The target is a bacterial HEAT repeat domain-containing protein.

Target sequence: MERKYQEIREYTGLEIKEILDRQVIEELILLPISVGLHHPNWRMAQNLCLELAQHKDAHVRANAVFGLAHIARTKGVLDKRLVKPVILKELRQNEEYRGTIIDAVSDINLFLNWKLAKRYSTD

Starting minibinder sequence: MSPFAFITEEEYKKIQKLSDDFFFQAAKNPDNTPFDLSDEELRALRRAYIRILAEMKKELKRRKQ

Co-folded model of the target and the binder:
């Protein structure tokens, strides 16, 4: 079987709205990664990821937190007051995708010099 | 001299994007990854690449002084 590289592309504002309206999980797990990598406005990207971090699906929530980590790396800024409680909640509660949350914490600490969650990580 | 002394902003952005796309695709389709690695091994490899990206970004920032 041939393997094909699939890049995570940038979505237009209309496409973002349509993805949010459709609520298809396979699209929602990619959306926060895309906006974290590509969106020019860090605050709008952060707010979208925070919204998706409230979703009922554990994978969507985990990738929303991972999107925040991408913003931290690509833009160098997040609003700690808004982001910290969401990350800590997901680290405690998202057992299924905890590895993704741990990776997000590691990235955020590395690029923003935050000291999140050291008591919950052996790394 | 940094091992990344010759990296450009554009090369950094391309490497970052390809690395992120690659590791996201590997995690999404474990049966179709280019590596026969566990999820834990892929996450460890990703963490290593992220640290390399941080060093590249540090060098690019140093040159702007």
């Amino acid at each position: 079987m041939e393997r094909k590289y699939q890049e995570i592309r940038e979505y237009t504002g209309l496409e973002i709205k349509e993805i949010l309206d459709r609520q298809v999980i396979e699209e929602l797990i990619l959306l926060p990664i895309s906006v974290g990598l590509h969106h020019p406005n860090w605050r709008m990207a952060q707010n979208l990821c925070l919204e998706l971090a409230q979703h009922k699906d554990a994978h969507v929530r985990a990738n929303a937190v991972f999107g925040l980590a991408h913003i931290a790396r690509t833009k160098g800024v997040l609003d700690k007051r808004l982001v910290k409680p969401v990350i800590l909640k997901e680290l405690r509660q998202n057992e299924e995708y905890r590895g993704t949350i741990i990776d997000a914490v590691s990235d955020i600490n590395l690029f923003l010099n935050w000291k999140l969650a050291k008591r919950y990580s052996t790394d | 001299m940094s091992p990344f002394a010759f990296i450009t902003e554009e090369e950094y952005k391309k490497i970052q994007k390809l690395s992120d796309d690659f590791f996201f695709q590997a995690a999404k389709n474990p049966d179709n990854t280019p590596f026969d690695l566990s999820d834990e091994e892929l996450r460890a490899l990703r963490r290593a690449y992220i640290r390399i990206l941080a060093e590249m970004k540090k060098e690019l920032k140093r040159r702007k002084q």

All structures and effects on binding described here are computed predictions, and none was measured.

## Design 1: Leu18Phe/Asp20Ser/Arg46Tyr

In the starting binder, the first baseline, Leu18 rested against target Tyr5. Asp20 touched target Leu37 and formed a salt bridge with Arg73, while Arg46 touched target Phe66 and paired with Asp107.

The modelled interface deteriorated sharply, leaving no reliable binding orientation. Neutral serine and tyrosine cannot replace those salt bridges, a plausible cause, although the three mutations were not separated.

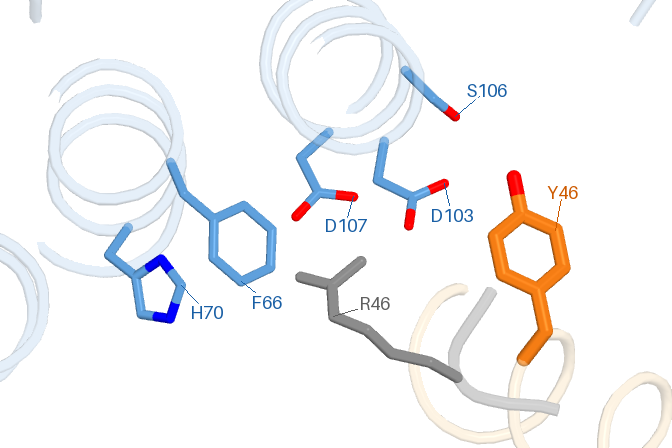
Arg46Tyr overlaid on the baseline pose near target Phe66 and Asp107, with the old side chain gray, the new one orange and target residues blue. Each close-up shows one of several predicted models, with close polar atoms joined by dashes; the text counts only contacts that most of the models share.

## Design 2: Leu18Ile

This mutation moved the side-chain branch of Leu18, which lay against target Tyr5, closer to the backbone of binder helix 1.

Predicted affinity was essentially unchanged, so leucine stayed. Ile18 only grazed Tyr5, and binder Arg47 lost its salt bridge to target Asp103, suggesting that neither contact was critical.

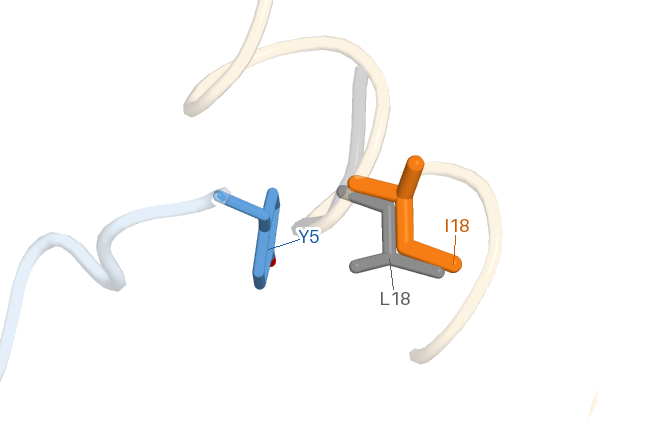
Leu18Ile beside target Tyr5.

## Design 3: Thr33Glu/Pro34Asp

Two residues in the binder's connecting loop became acidic. Thr33 had hydrogen-bonded through its backbone to target Arg3, which Pro34 just brushed.

The pair was predicted to weaken binding greatly and was dropped. The binder could not be placed with confidence. Acids near an arginine look attractive, but removing proline may have loosened the loop.

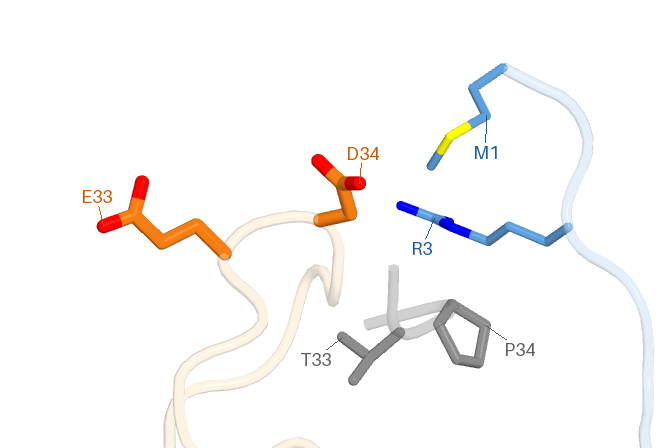
Thr33Glu/Pro34Asp superimposed on the baseline pose near target Met1 and Arg3.

## Design 4: Phe24Leu

Phe24, on helix 1, covered a hydrophobic patch formed by target Ile8, Leu30 and Ile33.

With leucine there, the modelled interface held about level and the baseline stood. Leu24 reached Ile8 and Leu30 but not Ile33, and binder Ile50 gained contact with target Asp107. The patch apparently accepts a smaller hydrophobic group in place of the ring.

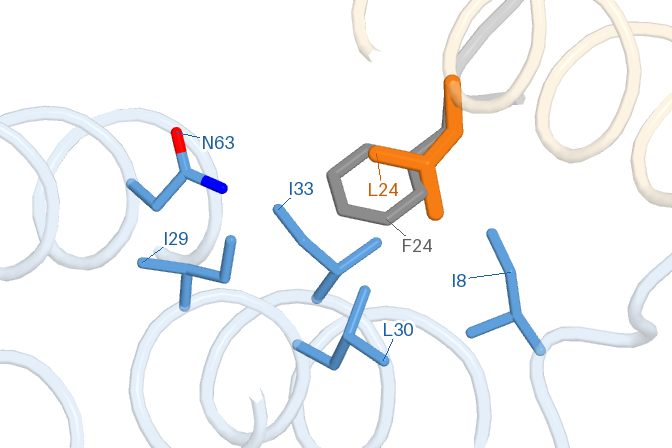
Phe24Leu among target Ile8, Leu30 and Ile33.

## Design 5: Gln16Lys/Asp20Tyr/Ala54Val

Binder Gln16 and Asp20 both held target Arg73, by a hydrogen bond and a salt bridge respectively. Ala54, on helix 2, sat against target Leu110 and Phe111.

Predicted affinity fell steeply, and no convincing complex emerged. The rejected mutations put a positive charge near Arg73 while removing its acidic partner, which probably hurt. Valine may also have crowded the alanine site.

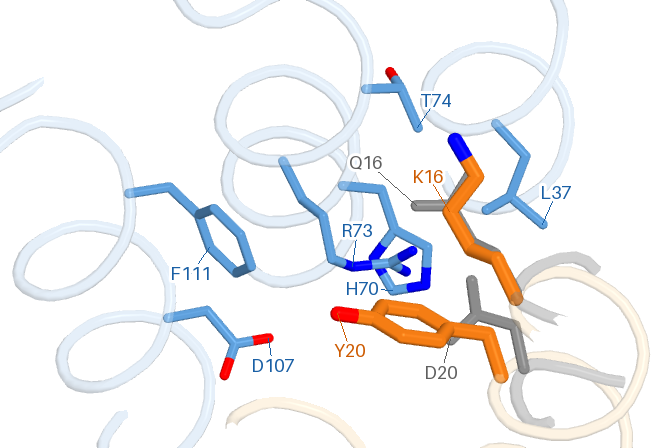
Gln16Lys and Asp20Tyr overlaid on the baseline pose around target Leu37 and Arg73.

## Design 6: Phe24Leu/Asn32Ile/Ile50Val

Phe24Leu, at the hydrophobic patch, returned with two other mutations. The backbone of loop residue Asn32 had bonded to target Arg3, and Ile50 on helix 2 had touched target Arg73 and Phe111.

By the model, this design was far less likely to bind, and it was discarded. Its placement was too uncertain to assign contacts. Since Phe24Leu alone was neutral, suspicion falls on the other two mutations or the combination.

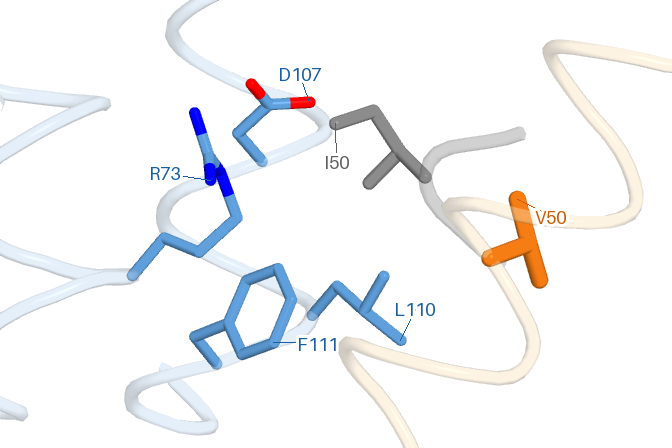
Ile50Val mapped onto the baseline pose near target Arg73 and Phe111.

## Design 7: Arg51Glu

This mutation reversed the charge of Arg51, a helix 2 residue that only skimmed target Leu110.

Predicted binding stayed about the same, and the mutation was not kept. Glu51 remained peripheral, which may explain the tolerance. Binder Arg47 switched its salt bridge from target Asp103 to Asp107 and picked up contact with Ser106.

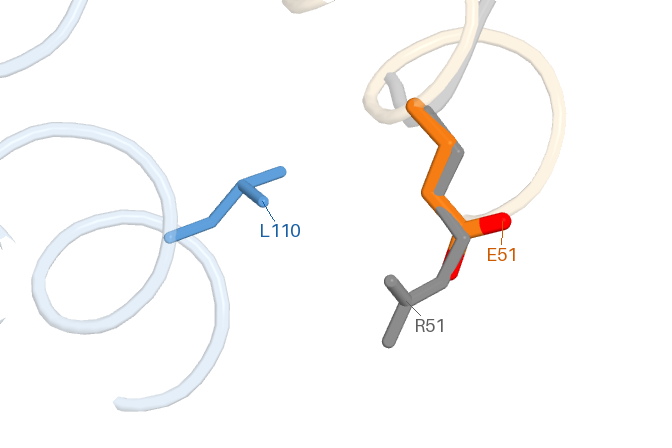
Arg51Glu next to target Leu110.

## Design 8: Thr33Pro

Loop residue Thr33, whose backbone bonded to target Arg3, became a proline directly before Pro34.

The modelled interface improved, making this the new baseline. Pro33 had no persistent target contact in this structure, and binder Gln16 lost its packing against target Arg73 while keeping the hydrogen bond. The contacts do not explain the gain, but consecutive prolines may stiffen the loop in a useful shape.

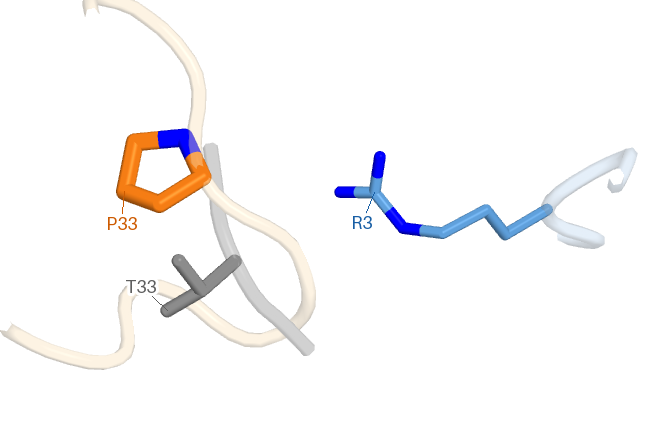
Thr33Pro near target Arg3.

## Design 9: Gln16Met/Phe35Tyr/Ile50Val

Binder Gln16 hydrogen-bonded to target Arg73, Ile50 leaned on Arg73 and Phe111, and Phe35 in the binder loop had no regular partner.

Replacing all three was predicted to weaken binding, so the baseline remained. No dependable arrangement was found. Methionine lacks glutamine's amide and valine is shorter than isoleucine, so a poorer grip on Arg73 is one possibility.

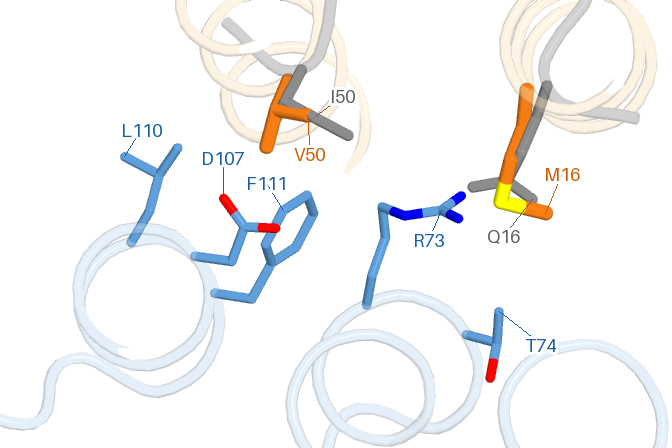
Gln16Met and Ile50Val around target Arg73, Thr74 and Phe111.

## Design 10: Lys17Asn/Phe22Glu/Pro34Gln

On helix 1, Lys17 formed a salt bridge with target Glu7, whereas Phe22 made no lasting target contact. Pro34 in the loop lay against target Arg3.

Predicted affinity dropped heavily, and the design was set aside without a trustworthy pose. As in design 3, losing Pro34 may have relaxed the loop. The missing lysine charge, or an effect of Glu22 on the binder's fold, could also have contributed.

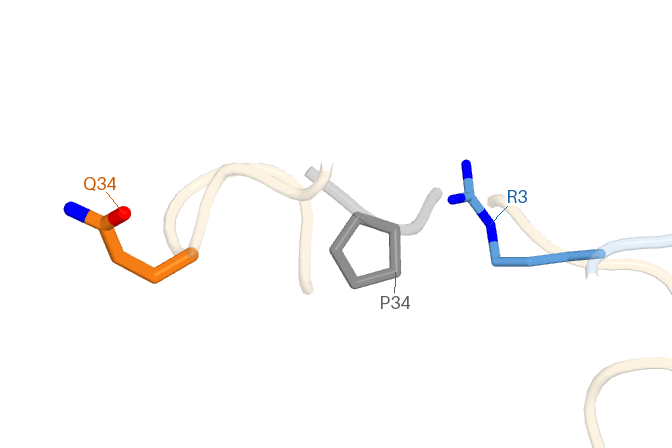
Pro34Gln superimposed on the baseline pose beside target Arg3.

## Design 11: Asp20Gln/Asn32Gly/Ala54Leu

Binder Asp20 touched target Leu37 and paired with Arg73. Asn32 lightly contacted target Arg3, and Ala54 nestled against target Leu110 and Phe111.

The modelled interface deteriorated badly, with no clear docking position, and nothing was kept. Every design that replaced Asp20 fared very poorly, hinting that its charge matters, though it was never changed alone. A flexible glycine and a bulky leucine are further suspects.

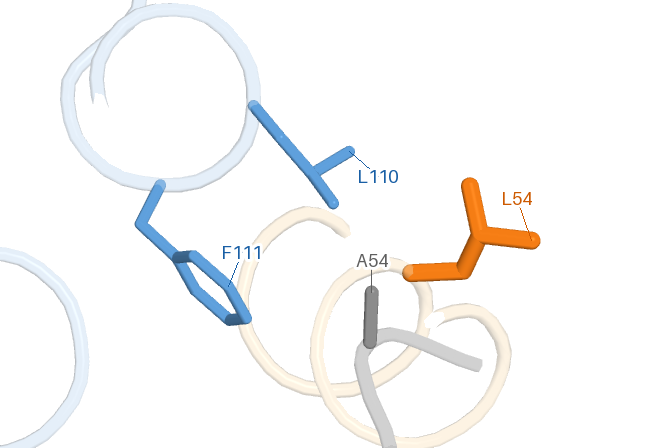
Ala54Leu overlaid on the baseline pose against target Leu110 and Phe111.

## Design 12: Ser19Met/Lys28Arg/Asp36Thr

Lys28 on helix 1 touched target Leu30. Neither Ser19 on that helix nor Asp36 in the loop consistently reached the target.

Together, the mutations were predicted to strengthen binding, and all three joined Thr33Pro in the baseline. Arg28 kept the Leu30 contact, Met19 grazed target Arg73, and Thr36 still had no steady partner. These contacts explain little. Methionine favors helices more than serine does and might have steadied helix 1, but no single mutation can be credited.

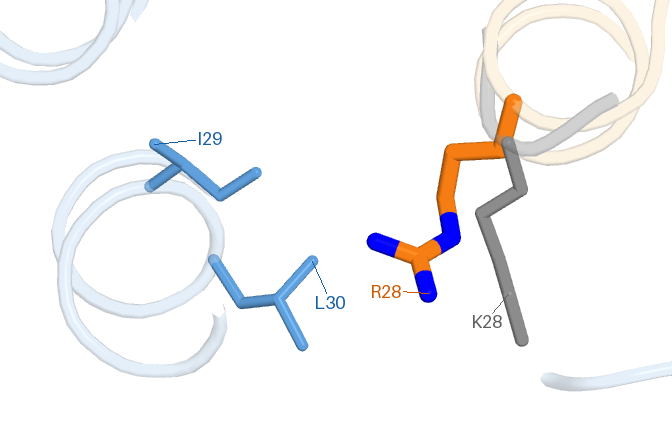
Lys28Arg near target Ile29 and Leu30, with the old binder laid onto the new pose.

## Design 13: Asp21Glu/Phe24Ser/Ile50Val

Asp21 on helix 1 hydrogen-bonded to target Tyr5 and the backbone of Ile8. Binder Phe24 covered target Ile8 and Leu30, and Ile50 touched target Arg73, Asp107 and Phe111.

This design was less likely to bind, by the model, and was not adopted. The binder shifted: Glu21 had no stable contact, Ser24 kept only Ile8, and Val50 kept only Phe111. Binder Lys17 also lost its salt bridge to target Glu7. A small polar serine probably suits the hydrophobic patch poorly, though its effect was not isolated.

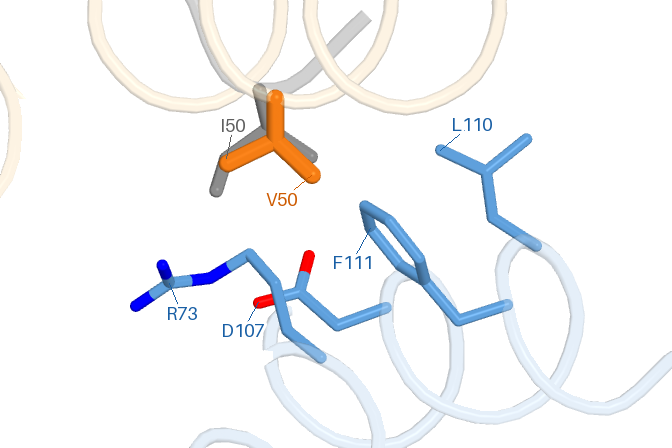
Ile50Val with target Arg73, Asp107 and Phe111.

## Design 14: Pro30Lys/Ile50Val

Pro30 in the loop, which had no steady target contact, became lysine. Ile50 was again shortened where it met target Arg73, Asp107 and Phe111.

Predicted affinity rose greatly, and both mutations entered the baseline. Lys30 found no consistent partner, and Val50 touched only Phe111. Elsewhere, binder Arg28 gained a hydrogen bond to target Gln6 and a salt bridge with Glu26, and binder Phe24 also reached Gln6. Binder Lys17 lost its salt bridge to target Glu7, while Asp21 let go of target Glu7 and the Ile8 backbone.

Removing Pro30 may have let the end of helix 1 settle differently, but either mutation could have contributed. Ile50Val had appeared in three unsuccessful designs, so its presence here shows the risk of blaming one member of a group.

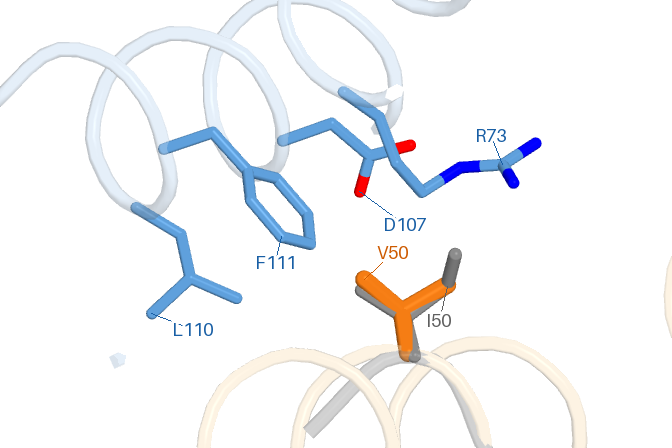
Ile50Val shown with target Arg73, Asp107, Leu110 and Phe111.

## Design 15: Asn32Ile/Phe35Tyr

Binder Asn32 now hydrogen-bonded to the backbone of target Met1. It also lay against target Arg3 and bonded to it through its own backbone, while Phe35 just reached that arginine.

The modelled interface deteriorated, and the baseline was retained. Neither new residue held a target contact. Binder Asn29 stopped packing against Arg3, and Arg28 lost its salt bridge to target Glu26. Isoleucine cannot reproduce asparagine's side-chain hydrogen bonds, so the loop may have lost an anchor, although Tyr35 could share the blame.

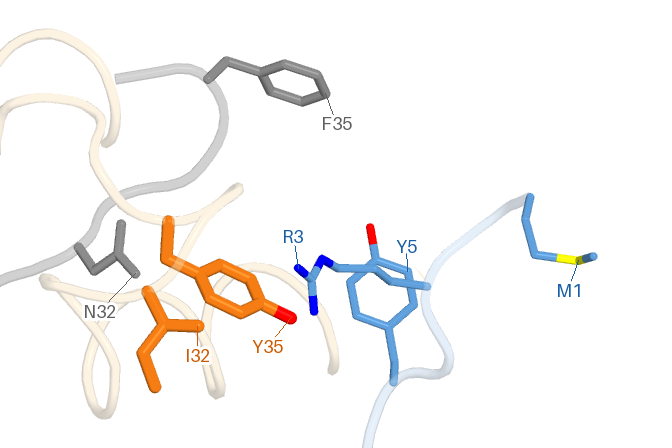
Asn32Ile/Phe35Tyr near target Met1, Arg3 and Tyr5.

## Design 16: Lys13Glu/Phe35Tyr/Arg51Tyr

Lys13 on helix 1 had no regular target partner. Binder Phe35 brushed target Arg3, and Arg51 skimmed target Leu110 and Asp123.

The combination was predicted to weaken binding severely and was rejected, with no credible bound structure. Such marginal contacts do not account for the drop. All three designs containing Phe35Tyr lost ground, but each carried other mutations.

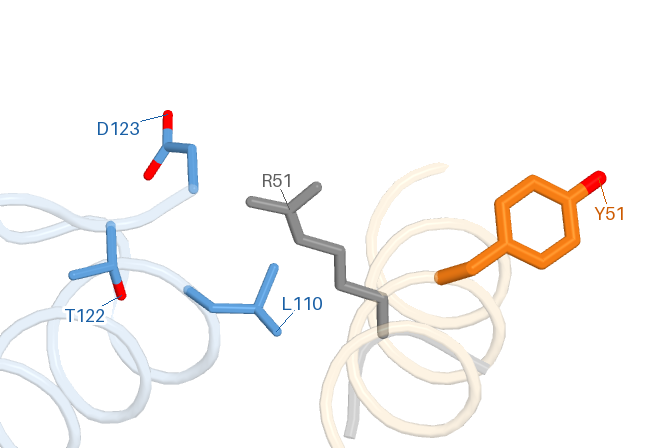
Arg51Tyr mapped onto the baseline pose near target Leu110, Thr122 and Asp123.

## What the predictions favor

Design 14 was the best overall and, by the model, far more likely to bind than the starting binder. It carried Ser19Met/Lys28Arg/Pro30Lys/Thr33Pro/Asp36Thr/Ile50Val, and its interface was predicted with confidence.

Final sequence: MSPFAFITEEEYKKIQKLMDDFFFQAARNKDNPPFTLSDEELRALRRAYVRILAEMKKELKRRKQ

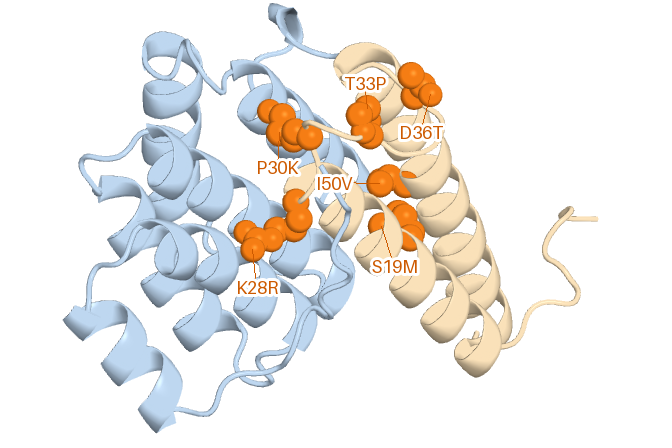
The final complex, with the target pale blue, the binder pale orange and side chains that differ from the start as orange spheres.

On binder helix 1, the predictions favor an amide at 16 and an acid at 20 to hold target Arg73. Position 24 suits a sizeable hydrophobic side chain over target Ile8 and Leu30. Binder Gln25 and Arg28 supplied hydrogen bonds to target Gln6, with Arg28 also pairing with Glu26.

On helix 2, the favored pattern is arginine at 43 and 46, facing target Asp103 and Asp107, and compact nonpolar residues at 50 and 54 against target Phe111. Binder Lys57 also touched Phe111 and bonded to the target's Arg73 backbone. Positions 25, 43 and 57 were never varied, so their roles rest on the modelled contacts alone.

In the loop, the predictions favor asparagine at 32 and proline at 33 and 34. Binder Asn29, Asn32 and the Pro33 backbone all ended up engaging the target's N-terminal segment. The changes to avoid, all inferred from combined mutations, are removing the charge at 20 or 46, putting a small polar residue at 24, enlarging Ala54, and replacing Gln16, Asn32, Pro34 or Phe35.